Student: The target is a HigA-family addiction module antidote protein from Bacteria, and the binder is an antibody Fv with two chains, VH and VL, each numbered straight along its own sequence.

Target sequence: MIHEPLHPGEIIKELCINATGLTVTQVAKKLGVDRTTFSRLINGHAGISPEMAVRLSIALETPAAMWMNLQRDFDLYKAEKRRKKLRVEKITQAAA

Starting VH and VL: VH: QVQLQQSGAEVKKPGESLKISCEASGYDFSRRQIGWVRQMPGKGLEWMGIILVLVWIIRYSPPFQGQVTITADRSITTAYLEWSSLKASDTAMYYCARGKSLLSFHFFDPWGQGTLVTVSS VL: DIQMTQSPDSLAVSLGERATINCESSQTLFNSNLGKNLLAWYQQKPGQPPKLLISWASTRASGVPDRFSGSGSGTSFTLTISSLQAEDVAVYYCQQSFTYRLTFGQGTRLEIK

Modelled complex:
Amino acid sequence: MIHEPLHPGEIIKELCINATGLTVTQVAKKLGVDRTTFSRLINGHAGISPEMAVRLSIALETPAAMWMNLQRDFDLYKAEKRRKKLRVEKITQAAA
Amino acid sequence: QVQLQQSGAEVKKPGESLKISCEASGYDFSRRQIGWVRQMPGKGLEWMGIILVLVWIIRYSPPFQGQVTITADRSITTAYLEWSSLKASDTAMYYCARGKSLLSFHFFDPWGQGTLVTVSS
Amino acid sequence: DIQMTQSPDSLAVSLGERATINCESSQTLFNSNLGKNLLAWYQQKPGQPPKLLISWASTRASGVPDRFSGSGSGTSFTLTISSLQAEDVAVYYCQQSFTYRLTFGQGTRLEIK
């Protein structure tokens, strides 16, 4: 994975706010969450929970799994940036 | 270099199915919109719909909702436009176009060379 | 849906003179979240696909000559070609992207007088 993934919140902001012209409050209401929860999500202060993925799938008519894939890719990219700092050895069979 | 290569011209009869393609190269296919535009002979441009493969969001312009299917195959970086039953009124030039910026559906650059579809009645 | 109306439908202008094409939208294209107008201009030369000229109502796309300029805001927009060249013969389309239901104007045919 050499591609820098987009933050999931940026994708949601583009599709729900910029594309629609709706306010943060209006979109939060449509998603059934409080404004602060949605604001933290689109500003990158929170990740997509499984429940939020389902809410987005209903609101945007998308597969919920796609939202979880976005979060997975983002989280994995961040973890992979630390690869060189991890102290890990290959798991091998025990010597007889 | 970003390129959109469309499939060749088609001559079809009413009632036949058709799937035309737009093969993308030179960029991260899943993160940019692909839009489809119809241009009937001697007429202007009409947006048909858009797809963002990253989250599989597909949006159709109302006249085309239920009339065509927009899909994609990420593994070969190709978007498709498909009719299950062509009509003579589907005779037109069809363009695909890529979103200029990541995720954004606001502006499109570049455009494919076009696919001429002729449906003779 | 947002209706886009261009004027004139066709225009003949002498080489080196100014060409002006207008575009009116049925509602504002100013997106307060982005602070910008979601209006594009495309050029389609005979036998060619469309080409993006102007984004954000006034920003020239890469490689577009300085003689092309866009202006306007809200519901009224203008494409100006300050000194018409022979290669500018084309149909020009405005396009709104205020919503995902994108629409074009009907097009303005520009010819050499």

Every structure and binding effect discussed here is computed, not measured. Trial 1 makes two VH edits to this first template: R31K in CDR-H1 and V55Q in CDR-H2. How does it fare?

Tutor: Predicted binding is much reduced, so the template stays. In the template, VH Arg31 hydrogen-bonds to the backbone of the target's Glu4 and packs against Pro5 and Leu6, while VH Val55 packs against Trp67 and Leu70. Neither new residue is placed reliably. Polar Gln probably suits the greasy Trp67/Leu70 surface poorly, but the edits came together, so the blame can't be divided.

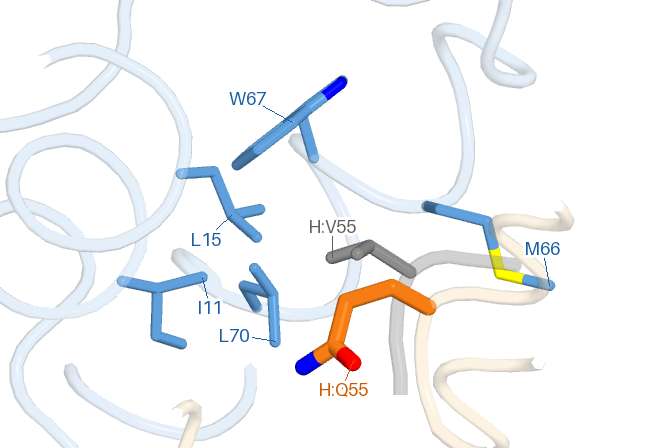
VH V55Q laid onto the earlier design's pose, with the old side chain gray, the new one orange and target residues Ile11, Leu15, Met66, Trp67 and Leu70 blue. Here and below, any dashes link polar atoms that lie close in one sampled model; the text follows the consensus of the predictions, so the two can differ.

Student: Trial 2 pairs S104R in CDR-H3 of VH with L34F in CDR-L1 of VL. What happens?

Tutor: By the score it is far inferior, and neither edit is kept. VH Ser104 only grazes the target's Glu14, whereas VL Leu34 packs against Asn18. After the edits, the model has no dependable position for Arg104 or Phe34. Both replacements are bulkier, which may be hard to fit here; which one does the harm is unresolved.

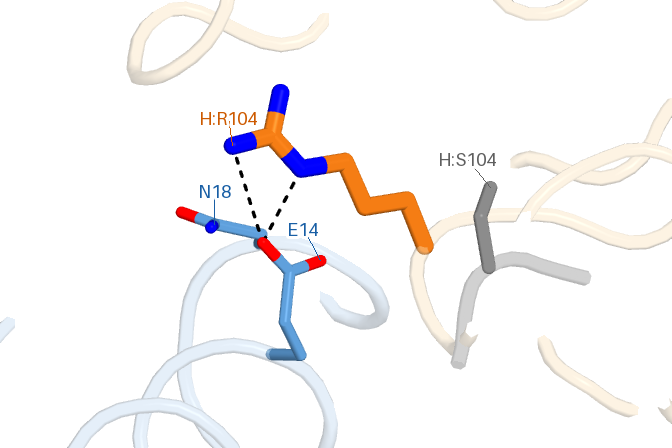
VH S104R beside target residues Glu14 and Asn18.

Student: Trial 3 returns to VH position 31 with R31L, and adds T99G in CDR-L3 of VL. Does the template change?

Tutor: Yes: predicted binding is improved, and both edits carry forward. Leu31 gives up Arg31's hydrogen bond to Glu4 and keeps only a light touch on Leu6. On the other chain, Gly99 forms a backbone-to-backbone hydrogen bond with the target's Ala19, and VL Tyr100 now hydrogen-bonds to the backbone of Leu15 and packs against Ala19. Those VL gains may outweigh the VH loss, though the pair can't be separated.

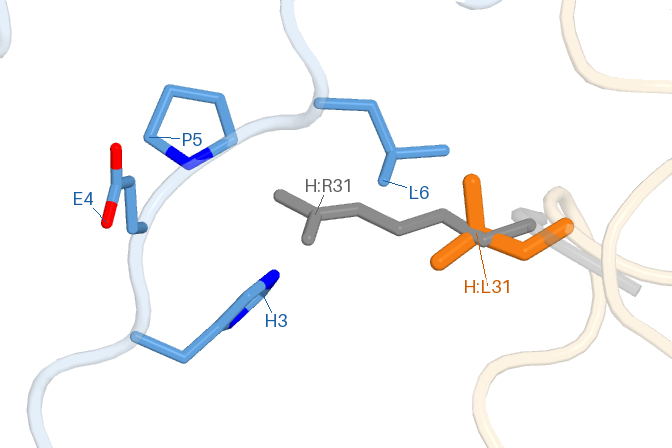
VH R31L near target residues His3, Glu4, Pro5 and Leu6.

Student: Trial 4 combines R59K in CDR-H2 of VH with N33D in CDR-L1 of VL. Is that tolerated?

Tutor: It is not; predicted binding is much reduced and the template stands. VH Arg59 hydrogen-bonds to the backbone of the target's Leu60. VL Asn33 does the same to the backbone of Ile17, Gly21 and Leu22, and packs against Ile17. Confidence in both positions is lost. Asp brings a negative charge where Asn is neutral, a plausible problem, but Lys59 could equally be at fault.

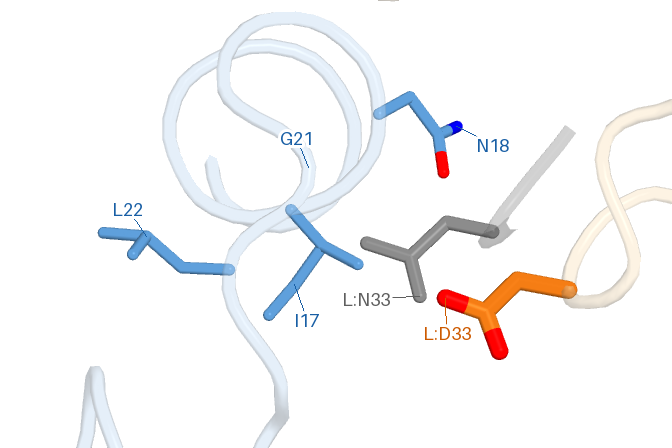
VL N33D among target residues Ile17, Asn18, Gly21 and Leu22.

Student: Trial 5 is a single edit, I57M in CDR-H2 of VH. What does it do?

Tutor: It is superior by the score and becomes the template. Ile57 packs against the target's Leu15 and Thr62; Met57 keeps Thr62 but not Leu15. Nothing in that contact change explains the gain. Met's longer, more flexible side chain may simply settle better here.

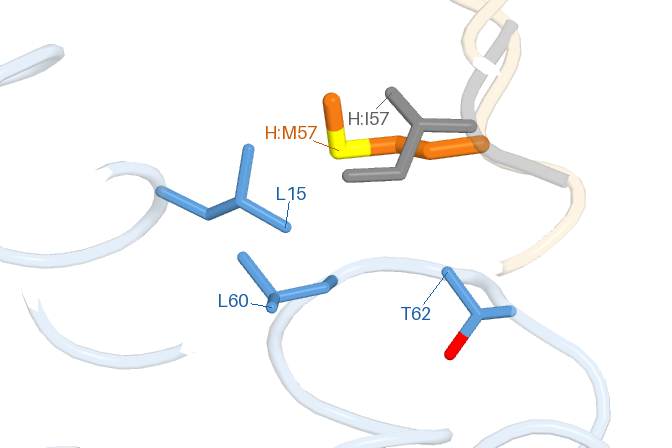
VH I57M with target residues Leu15, Leu60 and Thr62.

Student: Trial 6 tries N31Q in CDR-L1 of VL. Does the longer side chain matter?

Tutor: Predicted binding is essentially unchanged, so Asn31 stays. Gln31 keeps the hydrogen bond to the backbone of the target's Asn18 and adds packing against Gly21. VH His106 also gains a hydrogen bond to Asn18's backbone, while VL Asn33 loses one to Ile17's. Gln has the same amide group as Asn, which probably explains why the swap is tolerated.

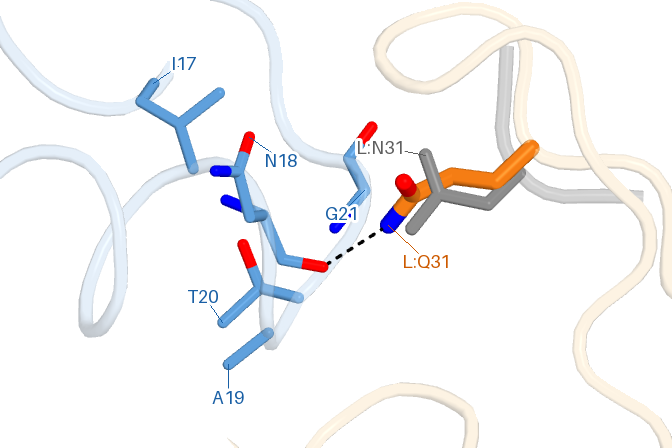
VL N31Q with target residues Ile17, Asn18, Ala19, Thr20 and Gly21.

Student: Trial 7 changes two VH residues, Q33W in CDR-H1 and H106R in CDR-H3. What is the result?

Tutor: This pair is superior by the score, and both edits join the template. Gln33 has no steady contact with the target; Trp33 packs against Leu15. His106 lies only loosely near Glu14, Asn18 and Ala19, whereas Arg106 forms a salt bridge with Glu14 and hydrogen-bonds to Asn18's backbone. Arg's positive charge opposite an acidic residue is a likely contributor, but Trp33 may share the credit.

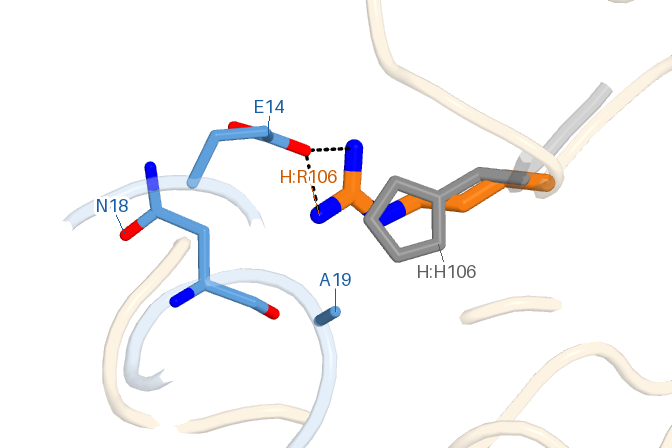
VH H106R with target residues Glu14, Asn18 and Ala19.

Student: Trial 8 joins L52G in CDR-H2 of VH to N33M in CDR-L1 of VL. Can the template absorb both?

Tutor: No, predicted binding is much reduced, and both are dropped. VH Leu52 packs against the target's Leu15, and VL Asn33 holds its hydrogen bonds to the backbone of Ile17, Gly21 and Leu22. Neither replacement is placed with confidence. Gly has no side chain to fill Leu52's space and Met can't replace Asn's polar group, so either could plausibly hurt.

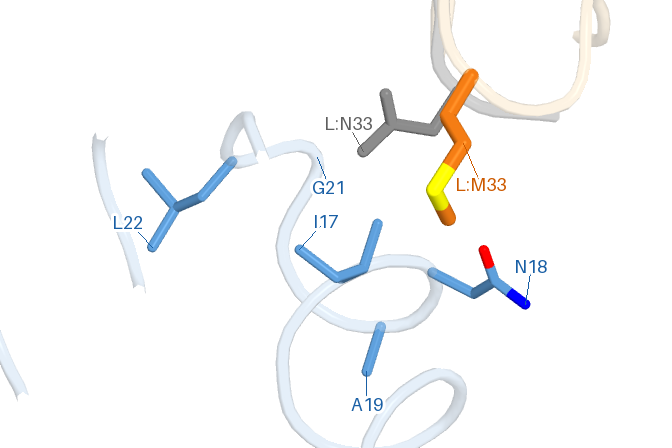
VL N33M laid onto the earlier design's pose, with target residues Ile17, Asn18, Ala19, Gly21 and Leu22.

Student: Trial 9 tests VH position 52 alone, with L52V. How does this milder edit do?

Tutor: It is still inferior by the score, and Leu52 remains. Val52 only brushes the target's Leu15, probably because it is shorter than Leu. Other contacts shift too: VH Trp33 loses Leu15, VH Val55 loses Leu70 and VL Asn33 loses its bond to Gly21. New packing of VH Trp56 on Met66 and VH Leu102 on Leu6 doesn't compensate.

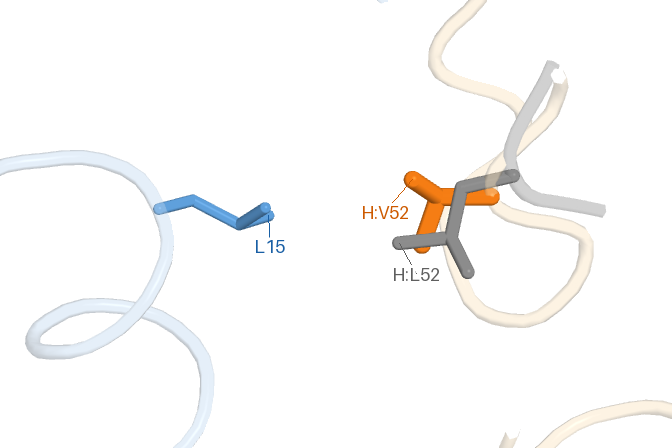
VH L52V facing target residue Leu15.

Student: Trial 10 puts Ile back at VH position 57, as M57I, and adds Y100L in CDR-L3 of VL. Where does that lead?

Tutor: To much reduced predicted binding; the template keeps Met57 and Tyr100. Ile57 regains packing on the target's Leu15, but VH Trp33 loses its own. Leu100 can't make Tyr100's hydrogen bond to Leu15's backbone and only skims Ala19 and Thr20; Gly99's bond to Ala19 goes as well. Losing Tyr's polar hydroxyl is a likely cause, though M57I may contribute.

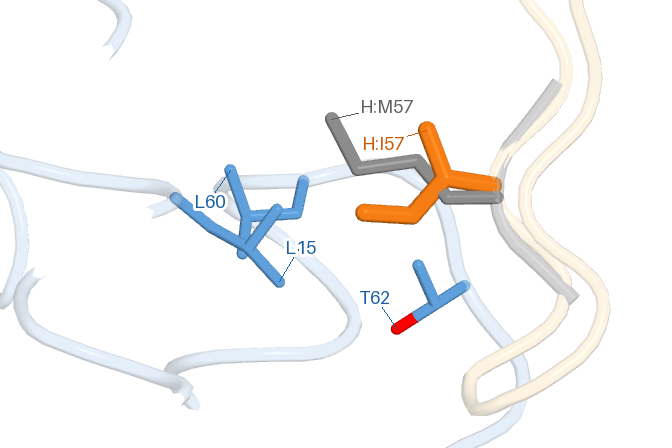
VH M57I with target residues Leu15, Leu60 and Thr62.

Student: Trial 11 makes two VL edits, N33S in CDR-L1 and G99N in CDR-L3. Does position 33 accept Ser?

Tutor: In this pairing, predicted binding is about unchanged, and neither edit is adopted. Ser33 merely grazes the target's Ile17, Asn18, Gly21 and Leu22, without Asn33's hydrogen bonds, and VH Trp33 loses Leu15. Asn99 keeps the backbone-to-backbone bond with Ala19 and adds packing on Thr20, which may offset the losses.

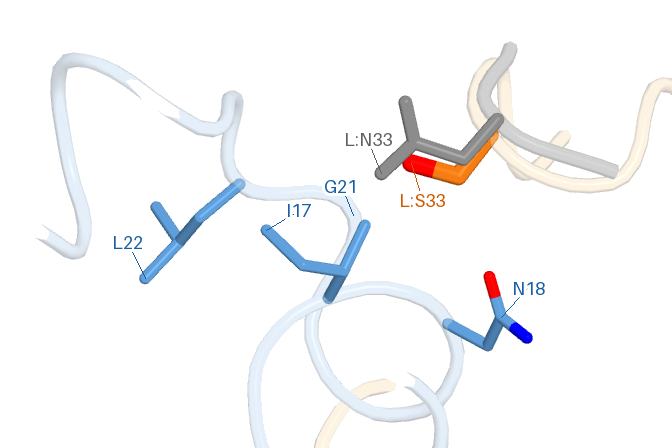
VL N33S among target residues Ile17, Asn18, Gly21 and Leu22.

Student: Trial 12 is F98L in CDR-L3 of VL. Is the aromatic ring needed?

Tutor: Apparently not: predicted binding is unchanged, and Phe98 stays by default. It touches the target's Ala19 and Thr20 only lightly, and Leu98 has no steady contact. So little was at stake that losing it probably costs little.

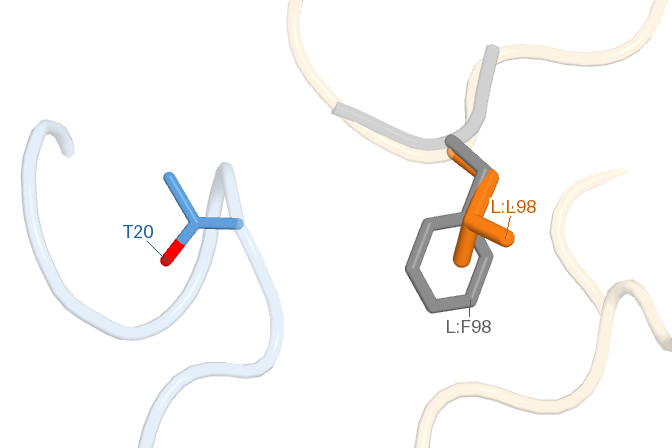
VL F98L near target residue Thr20.

Student: Trial 13 is D28E in CDR-H1 of VH. Does lengthening the acid help?

Tutor: It makes no real difference by the score, and the template is kept. Neither Asp28 nor Glu28 holds a steady contact with the target, and the negative charge is the same, so a flat result is unsurprising.

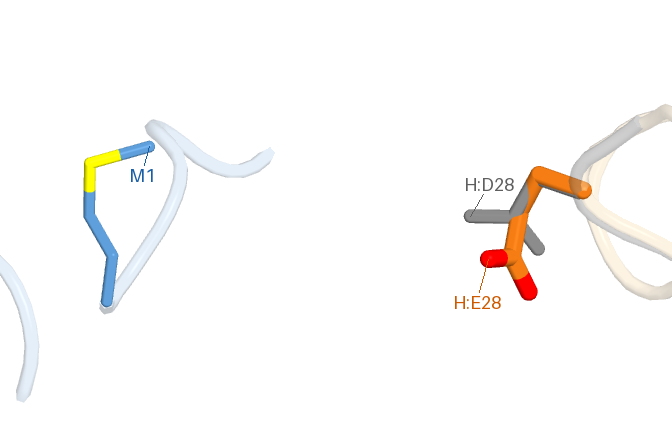
VH D28E near target residue Met1.

Student: Trial 14 revisits VL position 98 with F98M. Is Met any different from Leu?

Tutor: Not in outcome: predicted binding is again level with the template, which stays. Met98 keeps the same light touch on the target's Ala19 and Thr20. VL Gly99's backbone bond with Ala19 disappears, yet the score hardly responds, which the contacts don't explain.

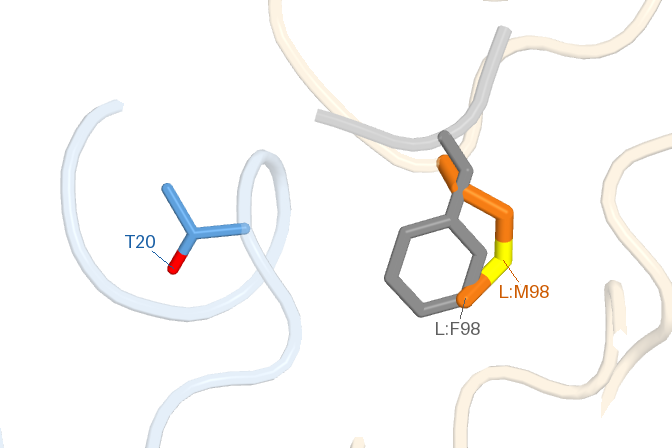
VL F98M near target residue Thr20.

Student: Trial 15 is F105M in CDR-H3 of VH. What happens at that contact?

Tutor: The contact weakens, but predicted binding is unchanged and Phe105 stays. Phe105 packs against the target's Ala19; Met105 barely reaches it. Ala19 offers only a small surface, so this contact probably carries little weight.

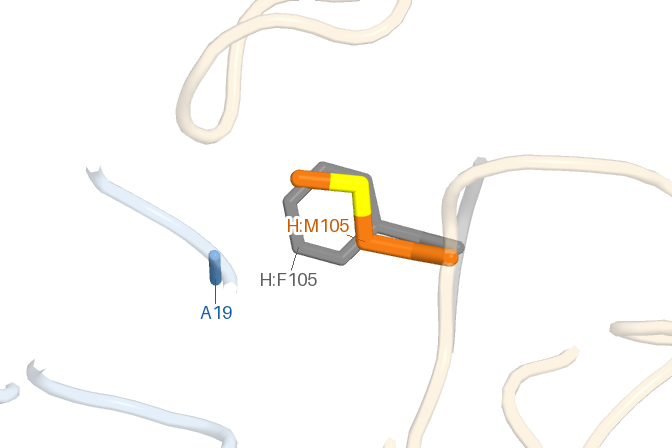
VH F105M beside target residue Ala19.

Student: Which design is best overall, then?

Tutor: The template set in trial 7, predicted to be far superior to the start. It carries R31L, Q33W, I57M and H106R in VH and T99G in VL.

Best VH and VL: VH: QVQLQQSGAEVKKPGESLKISCEASGYDFSLRWIGWVRQMPGKGLEWMGIILVLVWMIRYSPPFQGQVTITADRSITTAYLEWSSLKASDTAMYYCARGKSLLSFRFFDPWGQGTLVTVSS VL: DIQMTQSPDSLAVSLGERATINCESSQTLFNSNLGKNLLAWYQQKPGQPPKLLISWASTRASGVPDRFSGSGSGTSFTLTISSLQAEDVAVYYCQQSFGYRLTFGQGTRLEIK

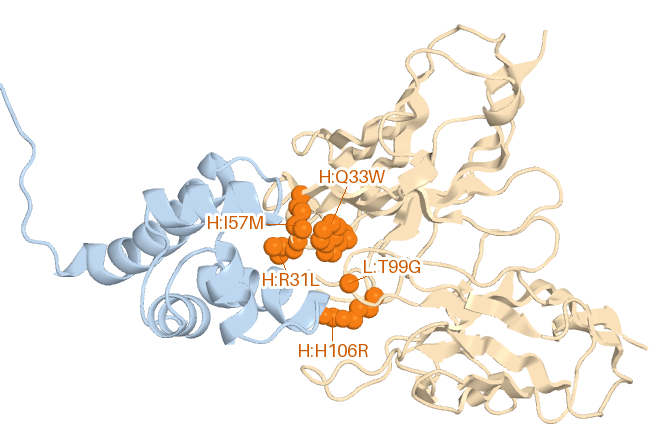
The whole complex, with the target pale blue, the binder pale orange and the side chains that differ from the start shown as orange spheres.

Student: What does this target want from a binder?

Tutor: The predictions favor a greasy CDR-H2 against the target's helices and nearby loop. At VH 52, Leu is preferred over the shorter Val, and Gly fares badly in a pair. Met suits VH 57 better than Ile. Val55 faces Trp67 and Leu70, where polar Gln is a doubtful choice, seen only alongside R31K.

Around that patch, polar groups matter. Arg at VH 106 can pair with Glu14, and Trp at VH 33 can cover Leu15, though the two were gained together. VL Tyr100 both packs and hydrogen-bonds, so replacing it with Leu looks risky. At VL 33, Asn is the safe choice: Asp and Met appear only in failing pairs, while Ser holds level alongside G99N. VL 99 accepts Gly or Asn in the pairs tried.

Elsewhere there is freedom: VL 31 takes Asn or Gln, VL 98 takes Phe, Leu or Met, VH 105 takes Phe or Met, and VH 28 takes either acid. VH 31 doesn't need its Arg, since Leu sits in an improved pair. The pairings S104R with L34F and R59K with N33D are best avoided, without knowing which member of each does the damage.